Mutating a nanobody against a Bacteroidota CBS domain-containing protein

A tyrosine, with leucine, isoleucine and valine nearby on its helix, marked the site studied on this CBS domain-containing protein from Bacteroidota. The binder was a nanobody, numbered sequentially rather than by an antibody scheme. All structures and binding outcomes here were computational predictions, and none was measured.

Target sequence: MEAQNVTRFRLTVKGNVKMLTMMDSFATEGRYELSARGANSMRPELQEYVLEEKEVKLTDYFDPNTYQLIEYVNRLASIYNRQHICISKDGAIRGLLNLPEIKTKWEGLKKELMQVNPVAAFEVIRHRDREMDQPVAIIDNLSNTHFMQLFLSDYGAQQELPAKRQTATPDRMGIGFMMPVVQTFRKDQREAGYTIHTEAVLDNSGRIDKGMITRVTGQQELDIRHFTRGSFQHTADGVLQSAEMTVFEQLNEEYKSDLYLQLEKIG

Starting nanobody: EVQLVESGGGLVQAGGSLRLSCVASGIGASTYGMAWYRQPPGNERDWVATILLFSLIYADSVKGRFTVSRDNAKNTLYLQMNSLEPEDTATYYCWDWLKEIWGQGTLVTVSS

Predicted complex (target, then binder):
């Protein structure tokens, strides 16, 4: 069916994380192809998309000892490079339609990992095998990847504007808690299109498991903060041309994360 | 040649905390691909946690209690151990994921 519209994007990501004495930064550039596949035949309120991650590379160069590790991590992620998903109007992934394909790719990759570095592979394989039996966890993880944060946020916002939503997102430092936030979305009309603006701040009425945070980090004094700001520029016909998003998150002065995302349509 | 030296082990009461260090030295030393293992007395070496670039993976037995971090300026990997239990008693080893090199270990004893 020619109704398939393939849009190509470049995504730039820059991140900084401080966790006590750990201070890491990274920068990546990636190319993505997004294809609209229309309404799901069984659940017509859901829209289908295929996302293909074509190439993602670190643009912050490390020494040669890190190249092999980068390739290993990229190979682990490659089983998810093609995602056939169902999305509800609120911007949530409700299904991963190509999970059997992903599992087949995983079985093949597992054999390769055992041939190259079997000692390191055992624990990664055990972890990933468990993950393959947990589709909800896979969907949650995919929903929080950098491209999806932009795409799903924009998709949901376009359905109902202006909007204010209370929700929760995984913490940006991998501690393991959900950050409660209040998201707002607004639309600015322009002569040649429109821009959707988003902000998110900590939801003071939300619950945070501070005991778990203290237990994992050892930090007794918490000053939890969250700030997201983003913009999504569209043509008059609703075609996304570019997006930017900045995410700041803090547990206290010793635990901070900054993330910058920039998306550009390239074809 | 890369060398790994662990330190920070000792005796601690249950419920307490301890921070282990692993200093990586030598040409090509890196903390981006490393792991912590532990060997309880009279038992096999068990995996504890792995850091691969910016991804952290923990064994179920320590998840929510232990945290891995690094200081790139010092080529040092850390294991922050909180809410320690007697079953955490072991010699703790760091391991270079790519070069497959072990440190000599540091003993942690958790008393009740």
């Amino acid at each position: 069916m020619e109704a398939q519209n393939v849009t190509r994007f470049r995504l730039t990501v820059k991140g900084n994380v401080k966790m006590l004495t750990m201070m890491d930064s990274f920068a990546t550039e990636g190319r993505y192809e997004l294809s609209a596949r229309g309404a799901n035949s069984m659940r017509p309120e859901l829209q289908e998309y295929v996302l293909e991650e074509k190439e993602v590379k670190l643009t912050d160069y490390f020494d040669p000892n890190t190249y092999q590790l980068i390739e290993y991590v990229n190979r682990l992620a490659s089983i998810y490079n093609r995602q056939h998903i169902c999305i509800s109007k609120d911007g949530a992934i409700r299904g991963l339609l190509n999970l059997p394909e992903i599992k087949t790719k995983w079985e093949g990759l597992k054999k390769e990992l055992m041939q190259v570095n079997p000692v390191a592979a055992f624990e990664v394989i055990r972890h990933r095998d468990r993950e393959m039996d947990q589709p909800v966890a896979i969907i949650d993880n995919l929903s929080n990847t950098h491209f999806m944060q932009l795409f799903l946020s924009d998709y949901g916002a376009q359905q109902e504007l202006p909007a204010k939503r209370q929700t929760a997102t995984p913490d940006r430092m991998g501690i393991g808690f959900m950050m409660p936030v209040v998201q707002t979305f607004r639309k600015d009309q322009r002569e040649a299109g429109y821009t959707i603006h988003t902000e998110a701040v900590l939801d003071n009425s939300g619950r945070i498991d501070k005991g778990m945070i203290t237990r994992v980090t050892g930090q007794q004094e918490l000053d939890i903060r969250h700030f997201t700001r983003g913009s999504f520029q569209h043509t008059a016909d609703g075609v996304l041309q570019s997006a930017e998003m900045t995410v700041f998150e803090q547990l206290n002065e010793e635990y901070k994360s900054d993330l910058y995302l920039q998306l550009e349509k390239i074809g | 040649e890369v060398q790994l030296v662990e330190s920070g082990g000792g005796l601690v009461q249950a419920g307490g905390s301890l921070r282990l260090s692993c200093v990586a030295s030598g040409i090509g030393a890196s903390t981006y691909g490393m792991a912590w293992y532990r060997q309880p007395p009279g038992n096999e070496r068990d995996w504890v946690a792995t850091i691969l670039l910016f991804s952290l993976i923990y064994a179920d037995s320590v998840k929510g209690r232990f945290t891995v971090s690094r200081d790139n300026a010092k080529n040092t990997l850390y294991l922050q151990m909180n809410s320690l239990e007697p079953e955490d008693t072991a010699t703790y080893y760091c391991w270079d994921w790519l070069k497959e090199i072990w440190g000599q270990g540091t003993l942690v004893t958790v008393s009740s």

At the start, the binder's CDR2 residues L53 and F54 lay against hydrophobic target side chains, as did W95, W97 and L98 in CDR3. Its framework added polar contacts. Each candidate was made from, and compared with, the best design so far, called the template.

Candidate 1. L52I, K99Q and E100D together were inferior by the score. In the template, binder L52 had grazed target L69 and V73, binder E100 had grazed target N117, and binder K99 had no stable partner. The candidate could not be placed reliably on the target, and these faint contacts did not explain why.

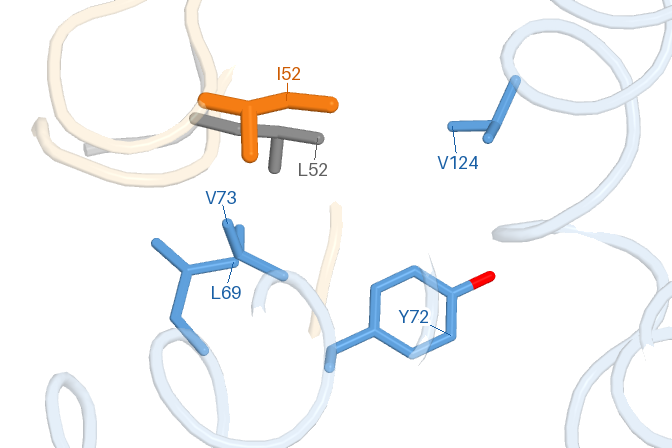
Binder L52I near target L69, Y72, V73 and V124, with the old side chain gray, the new one orange and target residues blue. Dashes in these pictures mark polar contacts in a single prediction; only those that persist from model to model count as bonds in the text.

Candidate 2. S55E, W95V and E100D came out ahead in the prediction. In CDR2, the previously unpaired position 55 formed a salt bridge with target R128. Binder V95 gave up the tryptophan's packing on target V119 and A120, while D100 only brushed target V119. Elsewhere, binder L52 and L98 settled against target V73 and Y72, respectively. Binder A29 gained a backbone hydrogen bond to target N65, and G64 lost one to target R215. The charge pair or the repacking may have helped, but neither was isolated. This became the template.

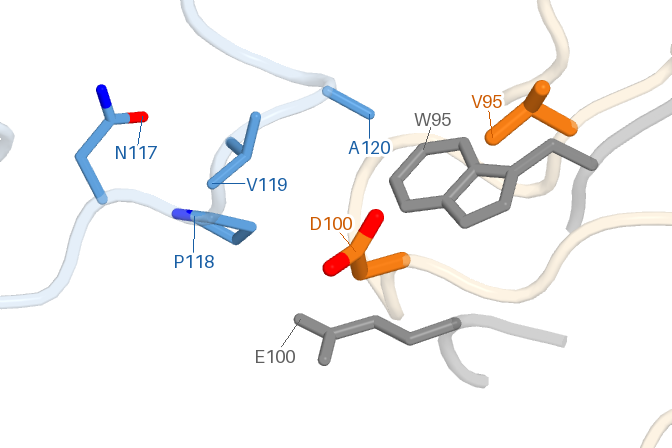
Binder E100D and W95V beside target N117, P118, V119 and A120.

Candidate 3. S30I, E55D and L98T were predicted to be severely damaging, leaving no dependable pose. Binder L98 had rested on target Q68, L69 and Y72, a surface that smaller, more polar threonine might cover poorly. Aspartate kept the charge at binder position 55 but shortened its reach toward target R128. Binder S30, lightly touching target N65 and T66, lost its hydroxyl.

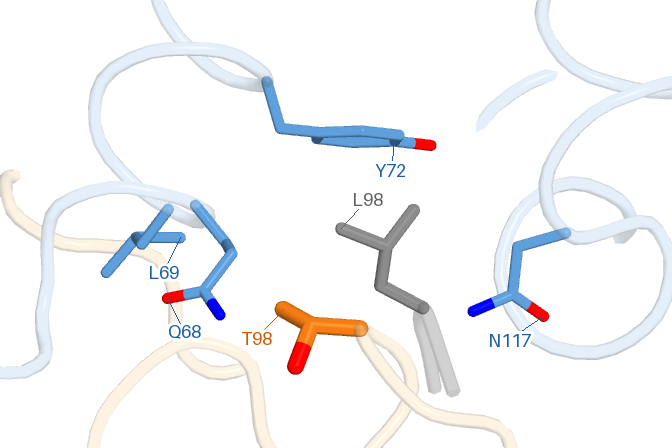
Binder L98T with target Q68, L69, Y72 and N117.

Candidate 4. With G33I, L52I and W97V, the design fell far behind in the prediction, and its placement was uncertain. Binder W97 in CDR3 had spanned target L69, Y72 and A120, and valine probably could not replace so broad a ring. Binder G33 had skimmed target L69, where added bulk might not fit. Binder L52 had packed on target Y72, V73 and V124.

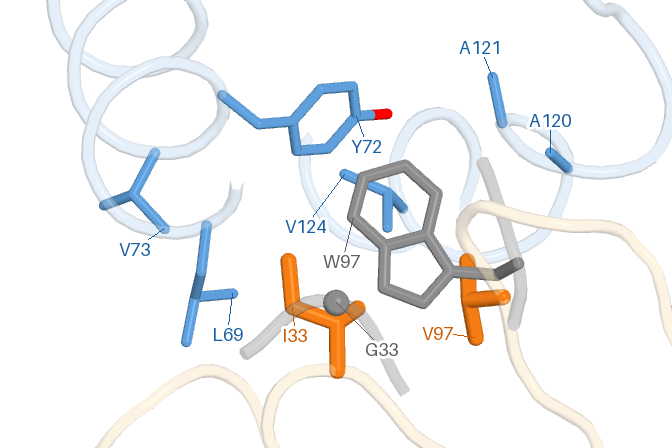
Binder W97V and G33I among target L69, Y72, V73, A120, A121 and V124.

Candidate 5. Y32I, G33M and Y58S proved greatly inferior by the score. In CDR1, binder Y32 had leaned on target T66, while Y58 in CDR2 had scarcely reached target G174. No credible complex emerged. Losing the ring at binder position 32, or again enlarging the neighboring glycine, may have disturbed the loop.

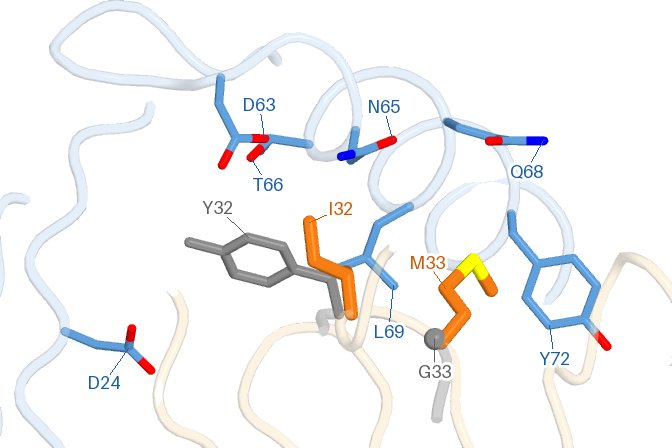
Binder Y32I and G33M near target D24, N65, T66, L69 and Y72.

Candidate 6. The pair L52I and L53P came out well behind in the prediction, with no trustworthy pose. Binder L53 had nestled against target L69, I70 and V73, a natural hydrophobic match for leucine. Proline has less reach and restricts the backbone, so it could have spoiled both this contact and the shape of CDR2.

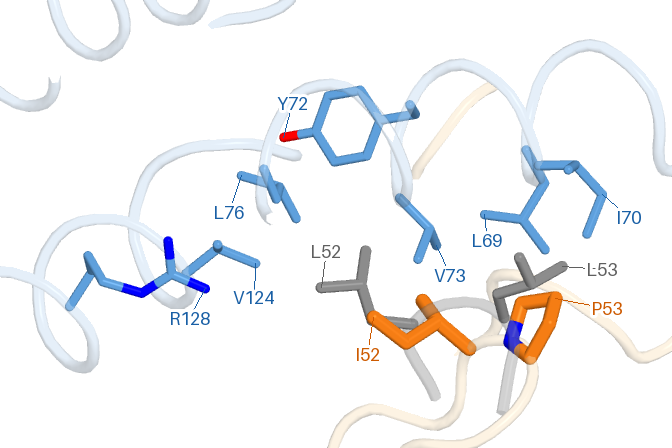
Binder L52I and L53P facing target L69, I70, Y72, V73 and V124.

Candidate 7. Y32K, E55I and K99R were predicted to be highly damaging, and the binding geometry was unresolved. A flexible cation replaced the binder ring that had covered target T66, and isoleucine could not form a salt bridge with target R128. The change at binder position 99, marginally touching target N65, preserved charge. Losing the ring was one plausible cause.

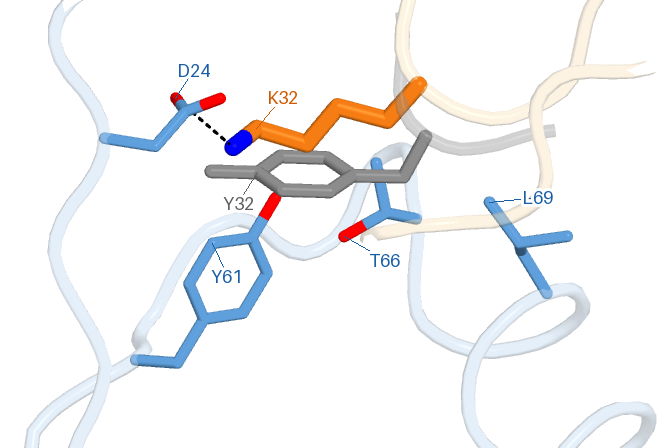
Binder Y32K with target D24, Y61, T66 and L69.

Candidate 8. Combining Y32R with L53Y gave a design far inferior by the score, without a reliable pose. Binder position 32 again lost its aromatic contact with target T66. At binder position 53, tyrosine may have been too large or polar for the patch formed by target L69, I70 and V73.

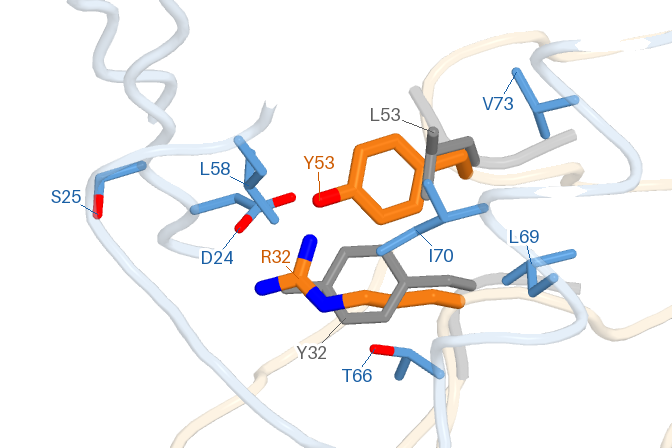
Binder L53Y and Y32R near target D24, T66, L69, I70 and V73.

Candidate 9. G28S, G33T and L53A landed far behind in the prediction and could not be positioned with confidence. Alanine was probably too short to fill the place of binder L53 against target L69, I70 and V73. The two binder glycines, which had only brushed target N65 and L69, respectively, also lost backbone freedom.

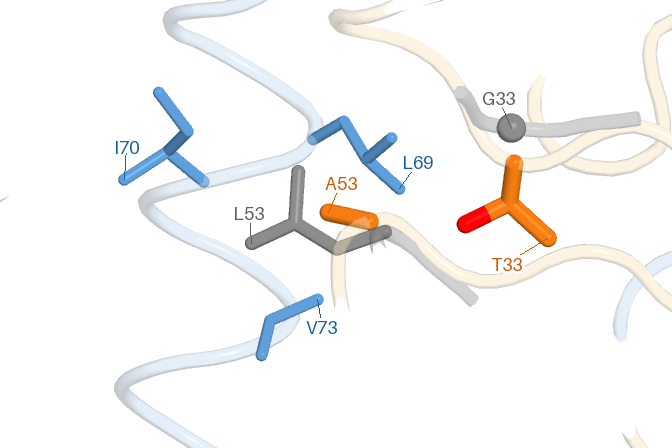
Binder L53A and G33T beside target L69, I70 and V73, with the variant overlaid on the template's pose.

Candidate 10. G28Y and L52I were predicted to be advantageous. Binder Y28 lay across target D63, P64 and N65, with a backbone hydrogen bond to N65. Binder I52 kept only the leucine's packing on target V124. Binder K99 and D100 gained packing on target N65 and P118, respectively, while binder A29 lost its hydrogen bond and E55 its salt bridge. Evidently that bridge was dispensable in the model, and L52I, present in earlier losing candidates, could be accommodated. This became the template.

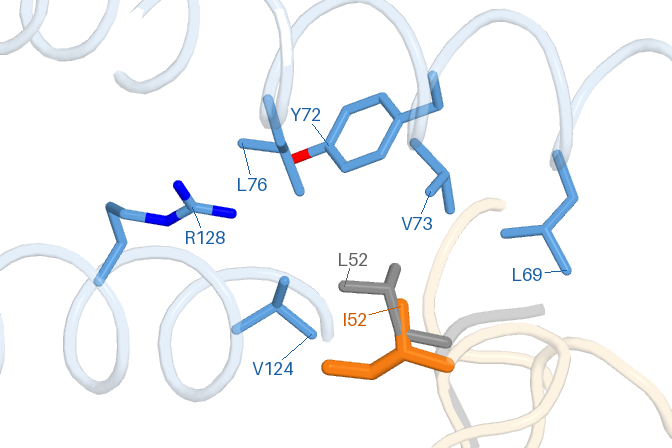
Binder L52I among target L69, Y72, V73, V124 and R128.

Candidate 11. Y28G, L56I and K99Q were predicted to be tolerated, with little net change. Restoring binder G28 left just a faint touch on target N65, though binder A29 recovered its backbone hydrogen bond there. Binder Q99 lost the lysine's packing on target N65 and hydrogen bond to target Q68. Binder position 56 had no lasting contact either way. The tyrosine thus seemed to add little, hinting that L52I mattered more in the previous gain. The template was retained.

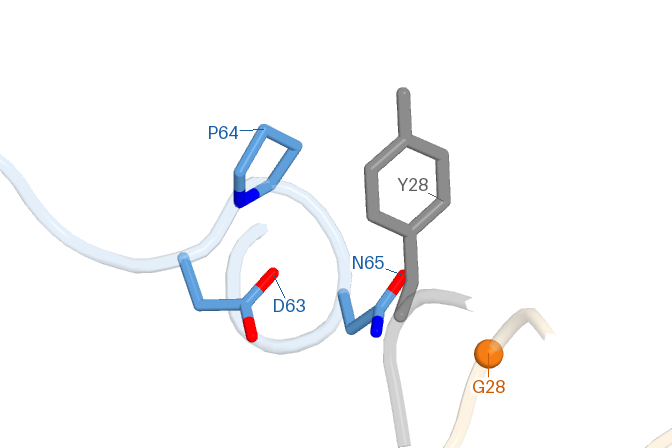
Binder Y28G next to target D63, P64 and N65.

Candidate 12. Y28K, G33M and W97Y were markedly inferior by the score, with no convincing pose. Binder W97 had by now covered target L69, Y72, A120, A121 and V124, with a backbone-to-backbone hydrogen bond to A121. Tyrosine's smaller ring may have been insufficient. However, binder G33 was also enlarged near target L69, and binder Y28 lost its ring, so the cause remained ambiguous.

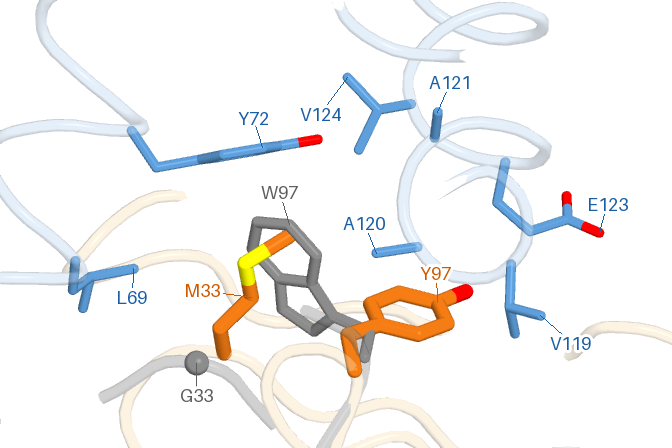
Binder W97Y and G33M with target L69, Y72, A120, A121 and V124.

Candidate 13. I27N, Y28G and T31I, all in CDR1, were superior by the score. Binder N27 grazed target N65 as isoleucine had, G28 surrendered the tyrosine's contacts with target D63, P64 and N65 for a light touch, and position 31 stayed without a stable partner. Binder F54 gained packing on target F62. A subtle change in seating was possible, but the mutated residues' own contacts did not explain the gain. This became the template.

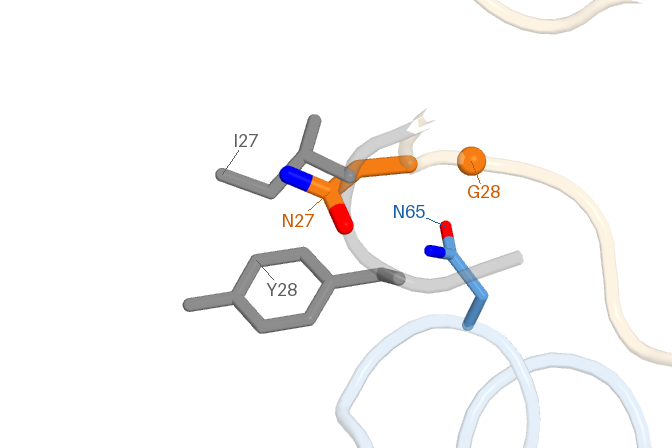
Binder Y28G and I27N beside target N65, with the old binder overlaid on the new pose.

Candidate 14. S30R, I57V and D100Y came out far behind in the prediction, and no pose was dependable. Binder S30 had fitted against target N65 and T66, hydrogen-bonding to T66, where arginine might be too bulky. Valine shortened binder I57, which had packed on target H127, and tyrosine enlarged and neutralized binder D100 beside target P118. Any of these could have been responsible.

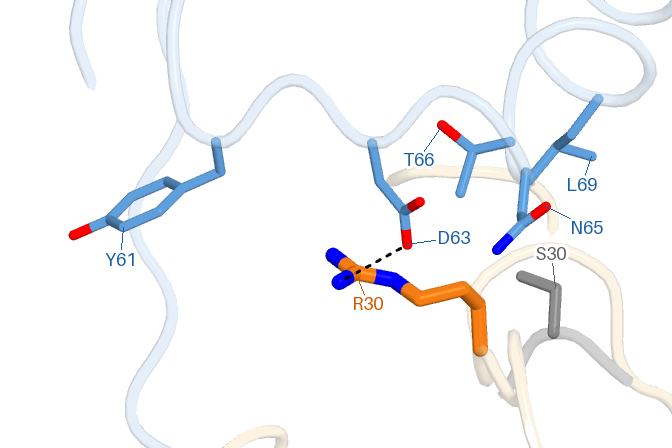
Binder S30R near target Y61, D63, N65, T66 and L69.

Candidate 13 was therefore the best overall, carrying I27N, T31I, L52I, S55E, W95V and E100D. It was far superior to the start by the score, although its predicted interface was only moderately certain.

Final nanobody: EVQLVESGGGLVQAGGSLRLSCVASGNGASIYGMAWYRQPPGNERDWVATIILFELIYADSVKGRFTVSRDNAKNTLYLQMNSLEPEDTATYYCVDWLKDIWGQGTLVTVSS

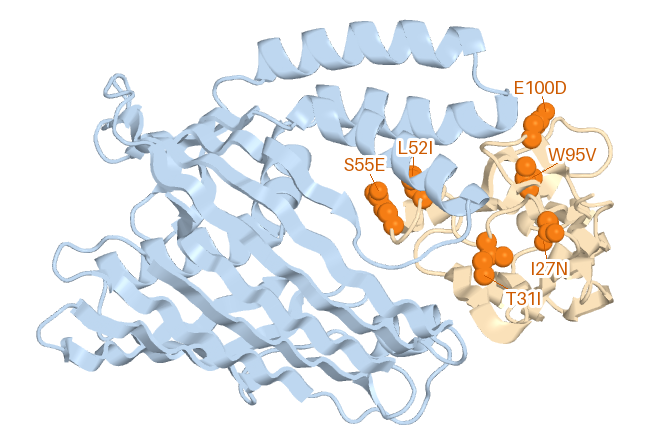
The final complex, with the target pale blue, the binder pale orange and side chains differing from the start as orange spheres.

For this target, the predictions favored hydrophobic side chains of matching shape: binder L53 on target L69, I70 and V73, W97 between target Y72 and A120, L98 on target L69 and Y72, and I52 on target V124. Aromatic binder F54 and Y32 flanked target F62, while small, polar binder S30 suited target T66. The unmutated framework supplied polar anchors, including binder R70 and N72 at target D24, and G64, T67 and N82 at target R215 and V216.

The predictions disfavored candidates that enlarged binder G33 or replaced S30, Y32, L53, W97 or L98, though these mutations always had companions. They allowed more freedom at binder positions 27, 28, 31 and 95, and did not require a salt bridge to target R128.